# Side-chain replacements in a nanobody against an Hpt domain-containing protein

Target, an Hpt domain-containing protein: MVGIFPFDRDIWGAEKEGVAMKAEIRQYIVEELELDDEETIVMLLDSYTESLNKNLELLRESLQAGNITEAVGVAHAMKGASANIGAQPFFEVCRAIELVLKSGDVATGKKLLGDLLAMHEAFLREAL

Starting nanobody, numbered sequentially along the chain: QVQLQESGGGLVQAGGSLRLSCAVSGSISSIAIMDWYRQAPGKQRELVASLVAGFITIYADSVKGRFTITRDNAKNTVYLQMNSLKPEDTAVYYCHALGDDPDNPGAAASYWGQGTQVTVSS

Backbone model:
Amino acid sequence: MVGIFPFDRDIWGAEKEGVAMKAEIRQYIVEELELDDEETIVMLLDSYTESLNKNLELLRESLQAGNITEAVGVAHAMKGASANIGAQPFFEVCRAIELVLKSGDVATGKKLLGDLLAMHEAFLREAL
Amino acid sequence: QVQLQESGGGLVQAGGSLRLSCAVSGSISSIAIMDWYRQAPGKQRELVASLVAGFITIYADSVKGRFTITRDNAKNTVYLQMNSLKPEDTAVYYCHALGDDPDNPGAAASYWGQGTQVTVSS
């Protein structure tokens, strides 16, 4: 239905806060990527989850080390991965982190990382 | 480009309430963060509240529990509900947006409204 944010789309972030994210990703895979094979869907979800785990660790480490250039790059990569699989709330928060870091607001970036970590923890607990 | 128009300021007695509105137009899809800032005479502009990704909220300690930032997507409008107002809340309140810069890919763009005066009398 939508790729990465076609024109005229609501930009206030995800209205689906509190909706199971894996179900949203599953729906995107079926509807937008046109892949309805269960084995393929689970494989894509697992691959995204592993990428998310790795990149969140990198993002936390880079911000703790004060390596803002690296942190921006990691947030950018996470934004792209989230867009590609339809993980809208992760996409929006990663986009916000990237933007505040680029604007020099590291304190807000660290605060938003805390929110992203909480979202990730909830995501891991969701059923496939 | 993004345009922001604040409204809803005015004079209110201490203990009262006021709701500010910020109507958003233009390249709305580029926006990731909406903020309210305020500036009292002789003081630096300070962050009051942020709405990130439409659901994450951040508040200055001085307003926590009294102010609430919300949005109405149908109207492309962000609100600041201000309760239990104090004379110290007297300031010009500015709406601010942070988003992608359509003219400079990869850069952030910052947009400001013209401000709305809030005056809290004793």

All structures and binding outcomes here are predictions from modeled complexes, not measurements.

## A53Y and G106S

Our model estimates that A53Y with G106S greatly diminishes binding. In the binder's CDR2, Ala53 packs against target Glu92 and Val93 and shares a backbone hydrogen bond with target Ala14. Tyrosine loses that bond and the Val93 contact, while neighboring binder Phe55 leaves target Pro89 and Val93, suggesting crowding. In CDR3, Ser106 gives up a backbone bond to target Lys102, although binder Pro105 supplies another. The starting design remains the template, the best design so far and the basis of the next variant.

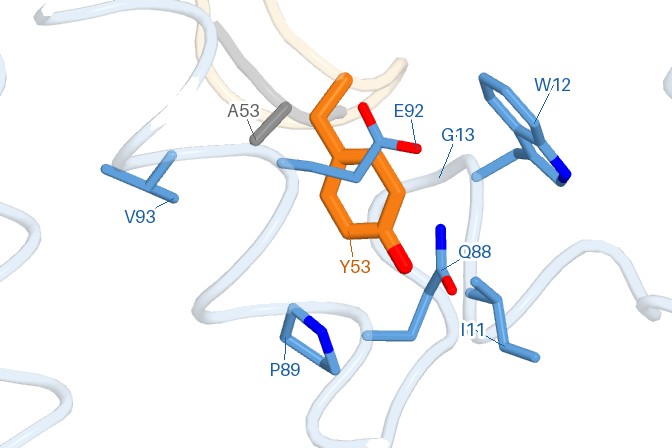
A53Y near target Pro89, Glu92 and Val93, with the old side chain gray, the new one orange and target residues blue. In every panel, a dashed line is a polar contact in that particular model; only those that persist from model to model count as bonds in the text.

## A53V, F55L and I56T

After A53V, F55L and I56T, the predicted interface is far less stable. No reliable pose emerges, so only the old contacts offer clues. Binder Phe55 and Ile56 together cover target Pro89, Val93, Leu112 and Met119, and smaller side chains may bury this hydrophobic surface poorly.

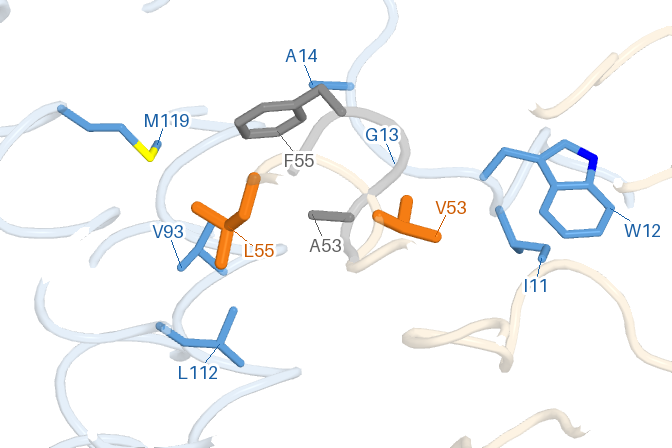
F55L and A53V laid onto the template's pose, near target Trp12, Val93 and Met119.

## I28T and I58K

I28T with I58K is predicted to favor complex formation. Binder Ile58 rests against target Lys111, whereas Lys58 forms a salt bridge with target Asp115, plausibly a better use of a charged surface. In CDR1, position 28 exchanges target Ile11 for Ile4. The pair succeeds despite losing hydrogen bonds to target Trp12, and both replacements enter the template.

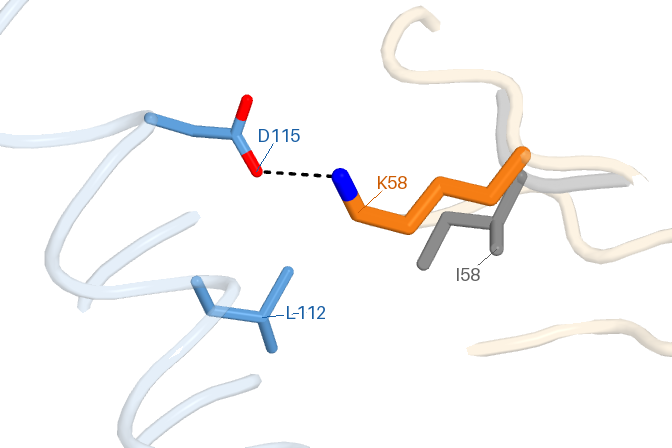
I58K near target Leu112 and Asp115, with the old binder laid onto the new pose.

## S30D, I31L and K58I

Built from the new template, the S30D, I31L and K58I variant is the weaker predicted binder. The pose shifts, and binder Ile58 trades the salt bridge for packing against target Lys111. Binder Leu31 keeps its backbone hydrogen bond to target Arg95, but Asp30 loses the one serine makes, despite its complementary charge. Either loss could matter.

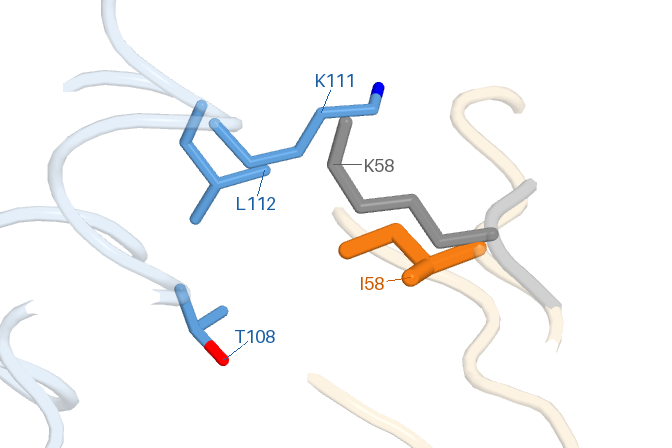
K58I near target Thr108, Lys111 and Leu112, with the old binder laid onto the new pose.

## M34V and D100E

Our model estimates that M34V with D100E boosts binding. In the current template, binder Asp100 only packs against target Leu99. Glutamate keeps that contact and forms a salt bridge with target Arg95, perhaps because it reaches one methylene farther. Binder position 34 contacts target Phe5 before and after, and framework Arg71 gains target Phe7. Both replacements are carried forward.

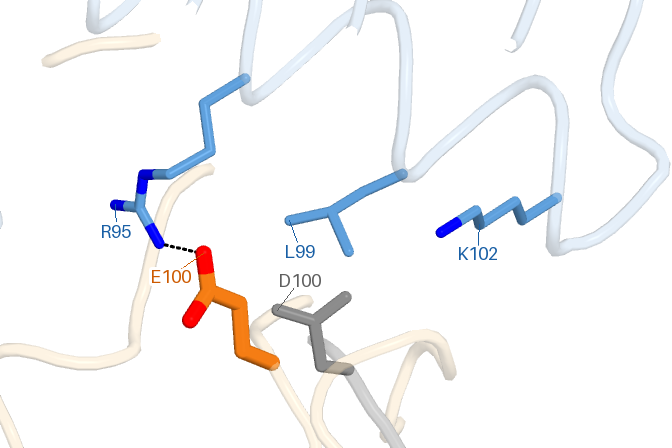
D100E beside target Arg95, Leu99 and Lys102.

## I31F and I33P

The modeled interface after I31F and I33P is much less stable, with no dependable pose. In the template, binder Ile31 bonds through its backbone to target Arg95, and Ile33 lies against target Ala96. A bulky ring or proline's restricted backbone could distort this stretch of CDR1.

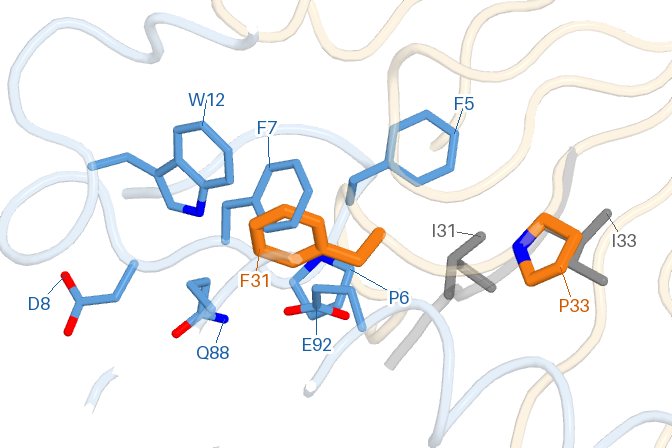
I31F and I33P laid onto the template's pose, near target Phe5, Phe7 and Glu92.

## L51M and E100K

L51M with E100K is expected to disfavor complex formation. Binder position 51 makes no consistent target contact as either residue. At binder position 100, lysine loses target Arg95 and Leu99 and pairs with target Asp46 in a different pose. Repulsion from Arg95 is a reasonable explanation.

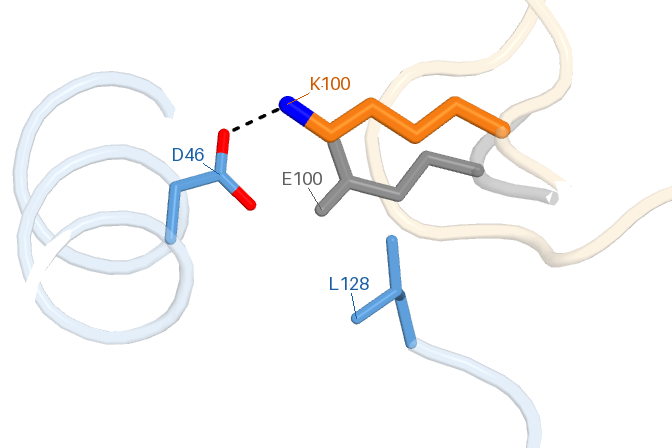
E100K with target Asp46 and Leu128, the old binder laid onto the new pose.

## S30D, V34P and L98V

The S30D, V34P and L98V variant is predicted to bind far more weakly than the template, and its placement is uncertain. The original residues contact target Arg95, Phe5 and the Leu99–Val100 pair, respectively. Valine may fall short of leucine's reach, while proline removes a backbone hydrogen-bond donor and may disturb the nanobody's fold.

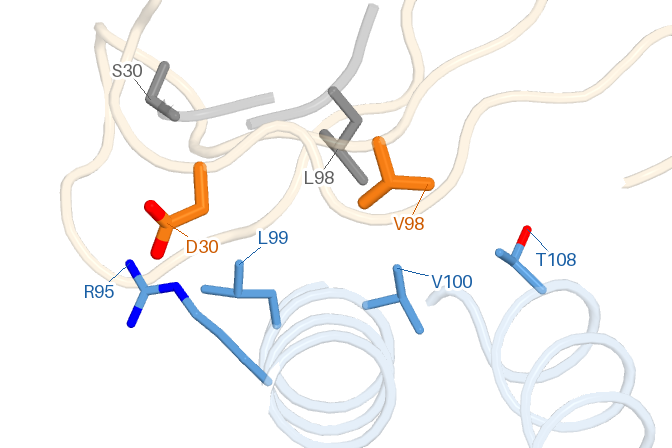
L98V and S30D with target Arg95, Leu99 and Val100.

## S30E, A53H and I56R

Our model estimates that S30E, A53H and I56R sharply diminish binding, leaving no trustworthy pose. Binder Ala53 and Ile56 both lie against target Val93, where larger polar groups may fit badly. Charges that look complementary, binder Glu30 for target Arg95 and binder Arg56 for target Asp115, do not rescue the combination.

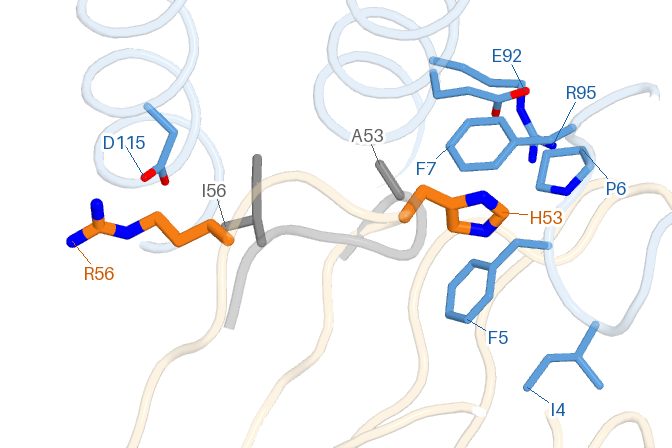
A53H and I56R laid onto the template's pose, near target Phe7, Glu92 and Asp115.

## V52Y and E100Y

With V52Y and E100Y, the computed interface is far less stable and has no well-defined arrangement. Binder Val52 sits against target Leu112, where tyrosine may be too large. Binder Tyr100 also lacks the charge needed for the salt bridge with target Arg95.

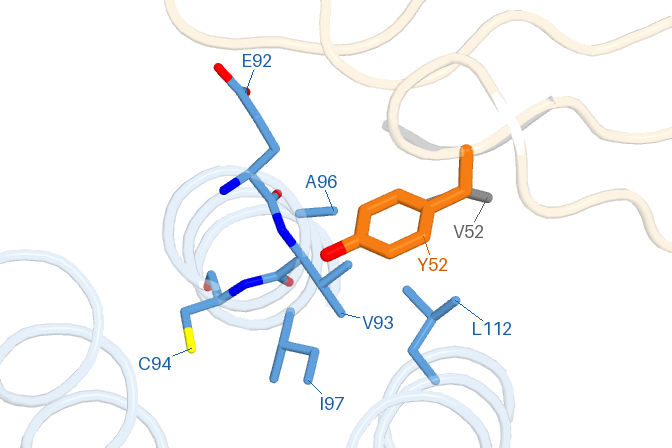
V52Y laid onto the template's pose, among target Val93, Ala96, Ile97 and Leu112.

## T28I, I31L and K58I

T28I, I31L and K58I are predicted to strongly disfavor complex formation. Binder Ile28 loses threonine's glancing contacts, while Leu31 retains its backbone bond to target Arg95. The pose shifts and both salt bridges disappear, from binder position 58 to target Asp115 and from binder Glu100 to Arg95. Their loss plausibly contributes, and it shows that an unchanged residue can lose its partner too.

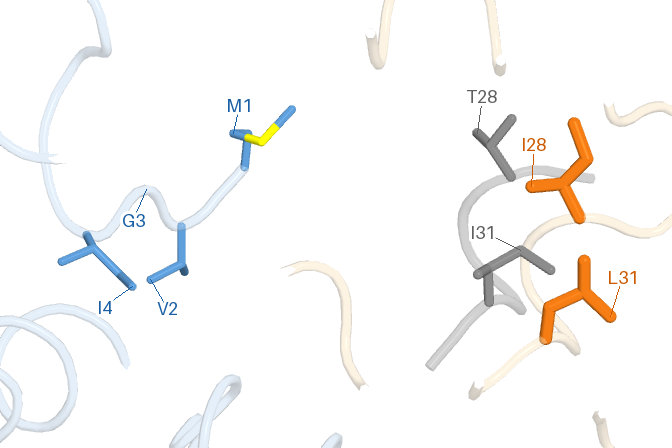
I31L and T28I beside target Met1, Val2, Gly3 and Ile4.

## S29M and F55N

Compared with the template, the S29M and F55N variant is a much weaker predicted binder and cannot be placed reliably. Binder Ser29 only grazes the target, whereas Phe55 covers target Pro89, Val93 and Met119. Putting a small polar amide on that hydrophobic patch is the likelier problem, although the replacements are not tested separately.

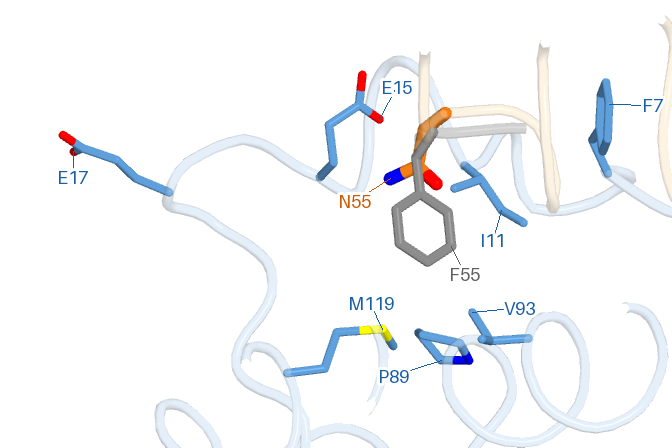
F55N with target Phe7, Pro89, Val93 and Met119.

## A32P, G54A and F55Y

Our model estimates that A32P, G54A and F55Y greatly diminish binding, and it settles on no pose. Binder Ala32 normally meets target Ala96, and Gly54 brushes target Phe7. Proline and alanine could restrict their respective loops, while tyrosine would bring a hydroxyl to the nonpolar patch beneath binder Phe55.

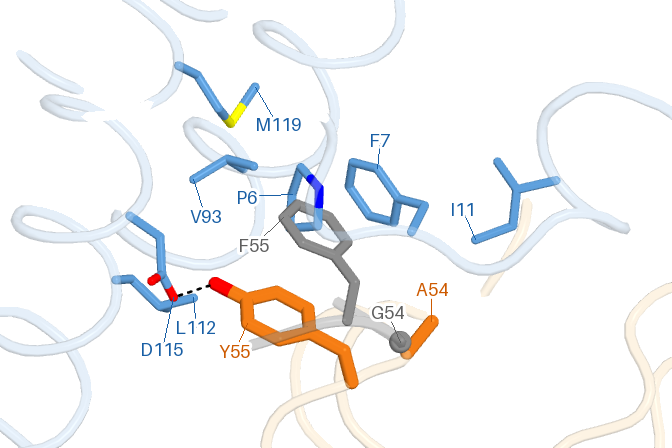
F55Y and G54A with target Phe7, Val93 and Met119.

## I33L and V52H

The interface after I33L and V52H is predicted to be less stable. Binder Leu33 keeps target Ala96 and adds Val100, and binder His52 still meets target Leu112, though framework Arg71 loses target Phe7. These contacts do not clearly explain the decline. Polar histidine may simply suit the leucine less well than valine does.

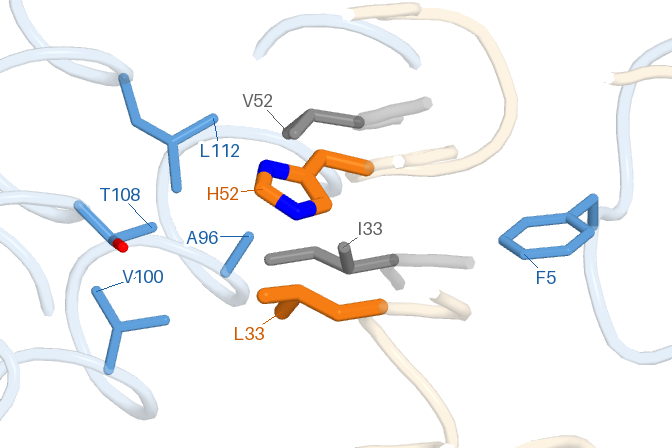
I33L and V52H near target Ala96, Val100 and Leu112.

## S29K, A32K and G99S

S29K, A32K and G99S are expected to disfavor complex formation by a wide margin. The nanobody adopts another pose, in which its Lys29 and Ser99 have no steady partners and its Lys32 merely brushes target Leu124. Lysine probably cannot fit where alanine meets target Ala96, and added positive charge near target Arg95 may compound the problem.

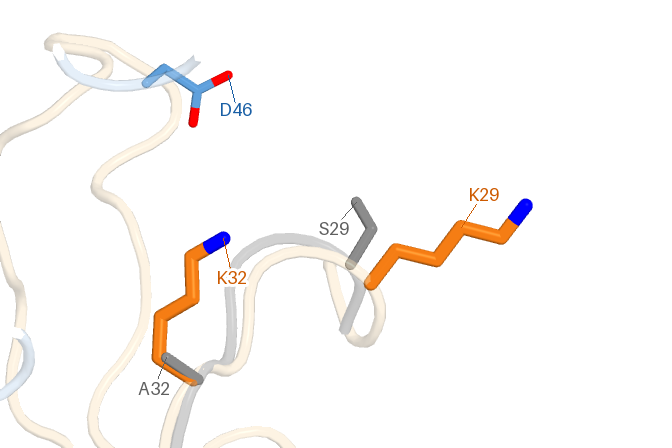
A32K and S29K with target Asp46, the old binder laid onto the new pose.

## G54L and L98M

The G54L and L98M variant is predicted to be a far weaker binder than the template. Both side chains gain contacts: binder Leu54 meets target Phe5, Phe7 and Glu92, and binder Met98 adds target Ser103. Elsewhere, however, binder Ala32 leaves target Ala96 and binder Ile56 leaves target Val93. The added contacts may come at the expense of a close central fit.

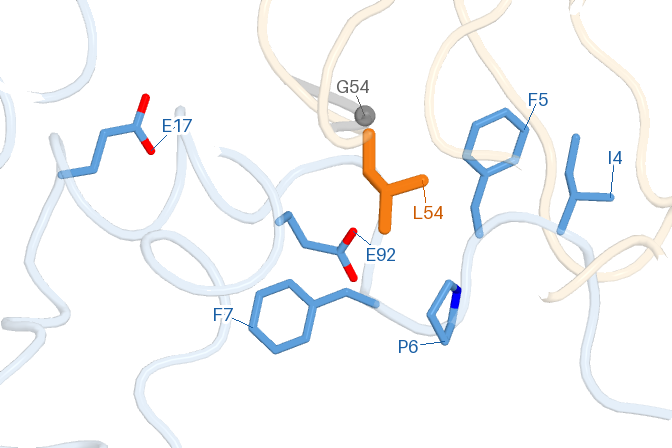
G54L among target Phe5, Phe7 and Glu92.

## I31V, K58R and G106R

Our model estimates that I31V, K58R and G106R boost binding. Binder Arg58 keeps the salt bridge with target Asp115, packs against target Lys111 and hydrogen-bonds to that residue's backbone, plausibly because its guanidinium group can serve several partners. Binder Val31 retains its backbone bond to target Arg95, and Ser29 adds another. Binder Arg106 only grazes target Lys102, whose hydrogen bond passes to binder Pro105. No single replacement can be credited, and all three are kept.

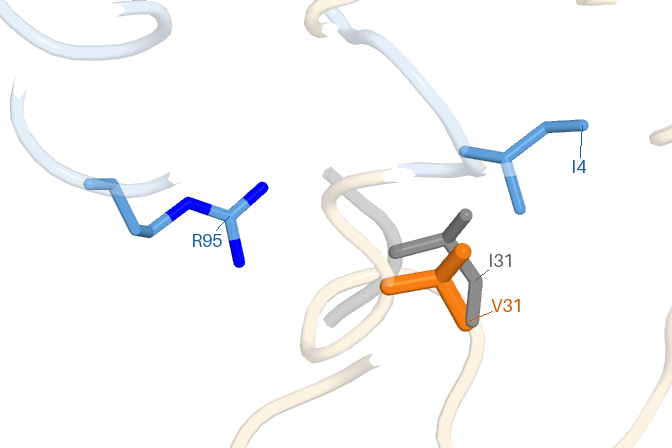
I31V beside target Ile4 and Arg95.

## The resulting design

The best design overall carries I28T, I31V, M34V, I58R, D100E and G106R, and is predicted to bind far better than the starting nanobody.

Final sequence: QVQLQESGGGLVQAGGSLRLSCAVSGSTSSVAIVDWYRQAPGKQRELVASLVAGFITRYADSVKGRFTITRDNAKNTVYLQMNSLKPEDTAVYYCHALGEDPDNPRAAASYWGQGTQVTVSS

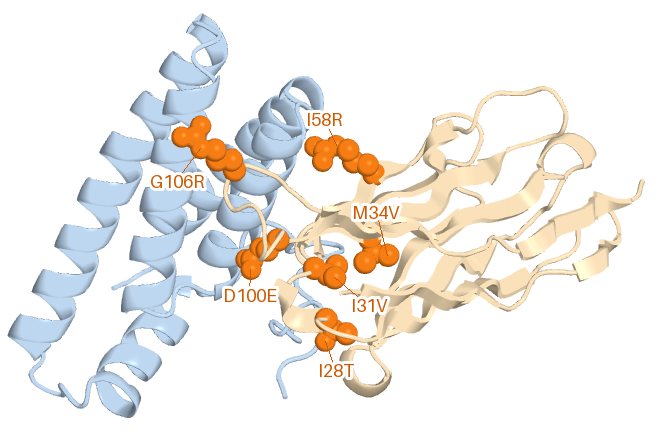
The whole final complex, with the target pale blue, the binder pale orange and side chains that differ from the start as orange spheres.

## What this target wants from a binder

The predictions favor a closely fitted hydrophobic center. Binder Phe55 covers target Phe7, Pro89, Val93 and Met119, while aliphatic Val52 and Ile56 meet target Leu112. Binder Ala32 and Ile33 sit against target Ala96, and binder Leu98 against target Leu99 and Val100. Small residues appear best at binder positions 32, 53 and 54.

Around this center, the favored designs pair charges: arginine or lysine at binder position 58 with target Asp115, and glutamate at binder position 100 with target Arg95. The backbone of binder residues 29–31 also holds Arg95, while binder Thr28 and Val34 rest against the target's N-terminal loop.

The predictions argue against proline at binder positions 32–34, bulk at 52–54, replacing Phe55, acidic residues at 30 and loss of the charges at 58 and 100. Because every variant combines replacements, these preferences are inferences from recurring patterns rather than isolated effects.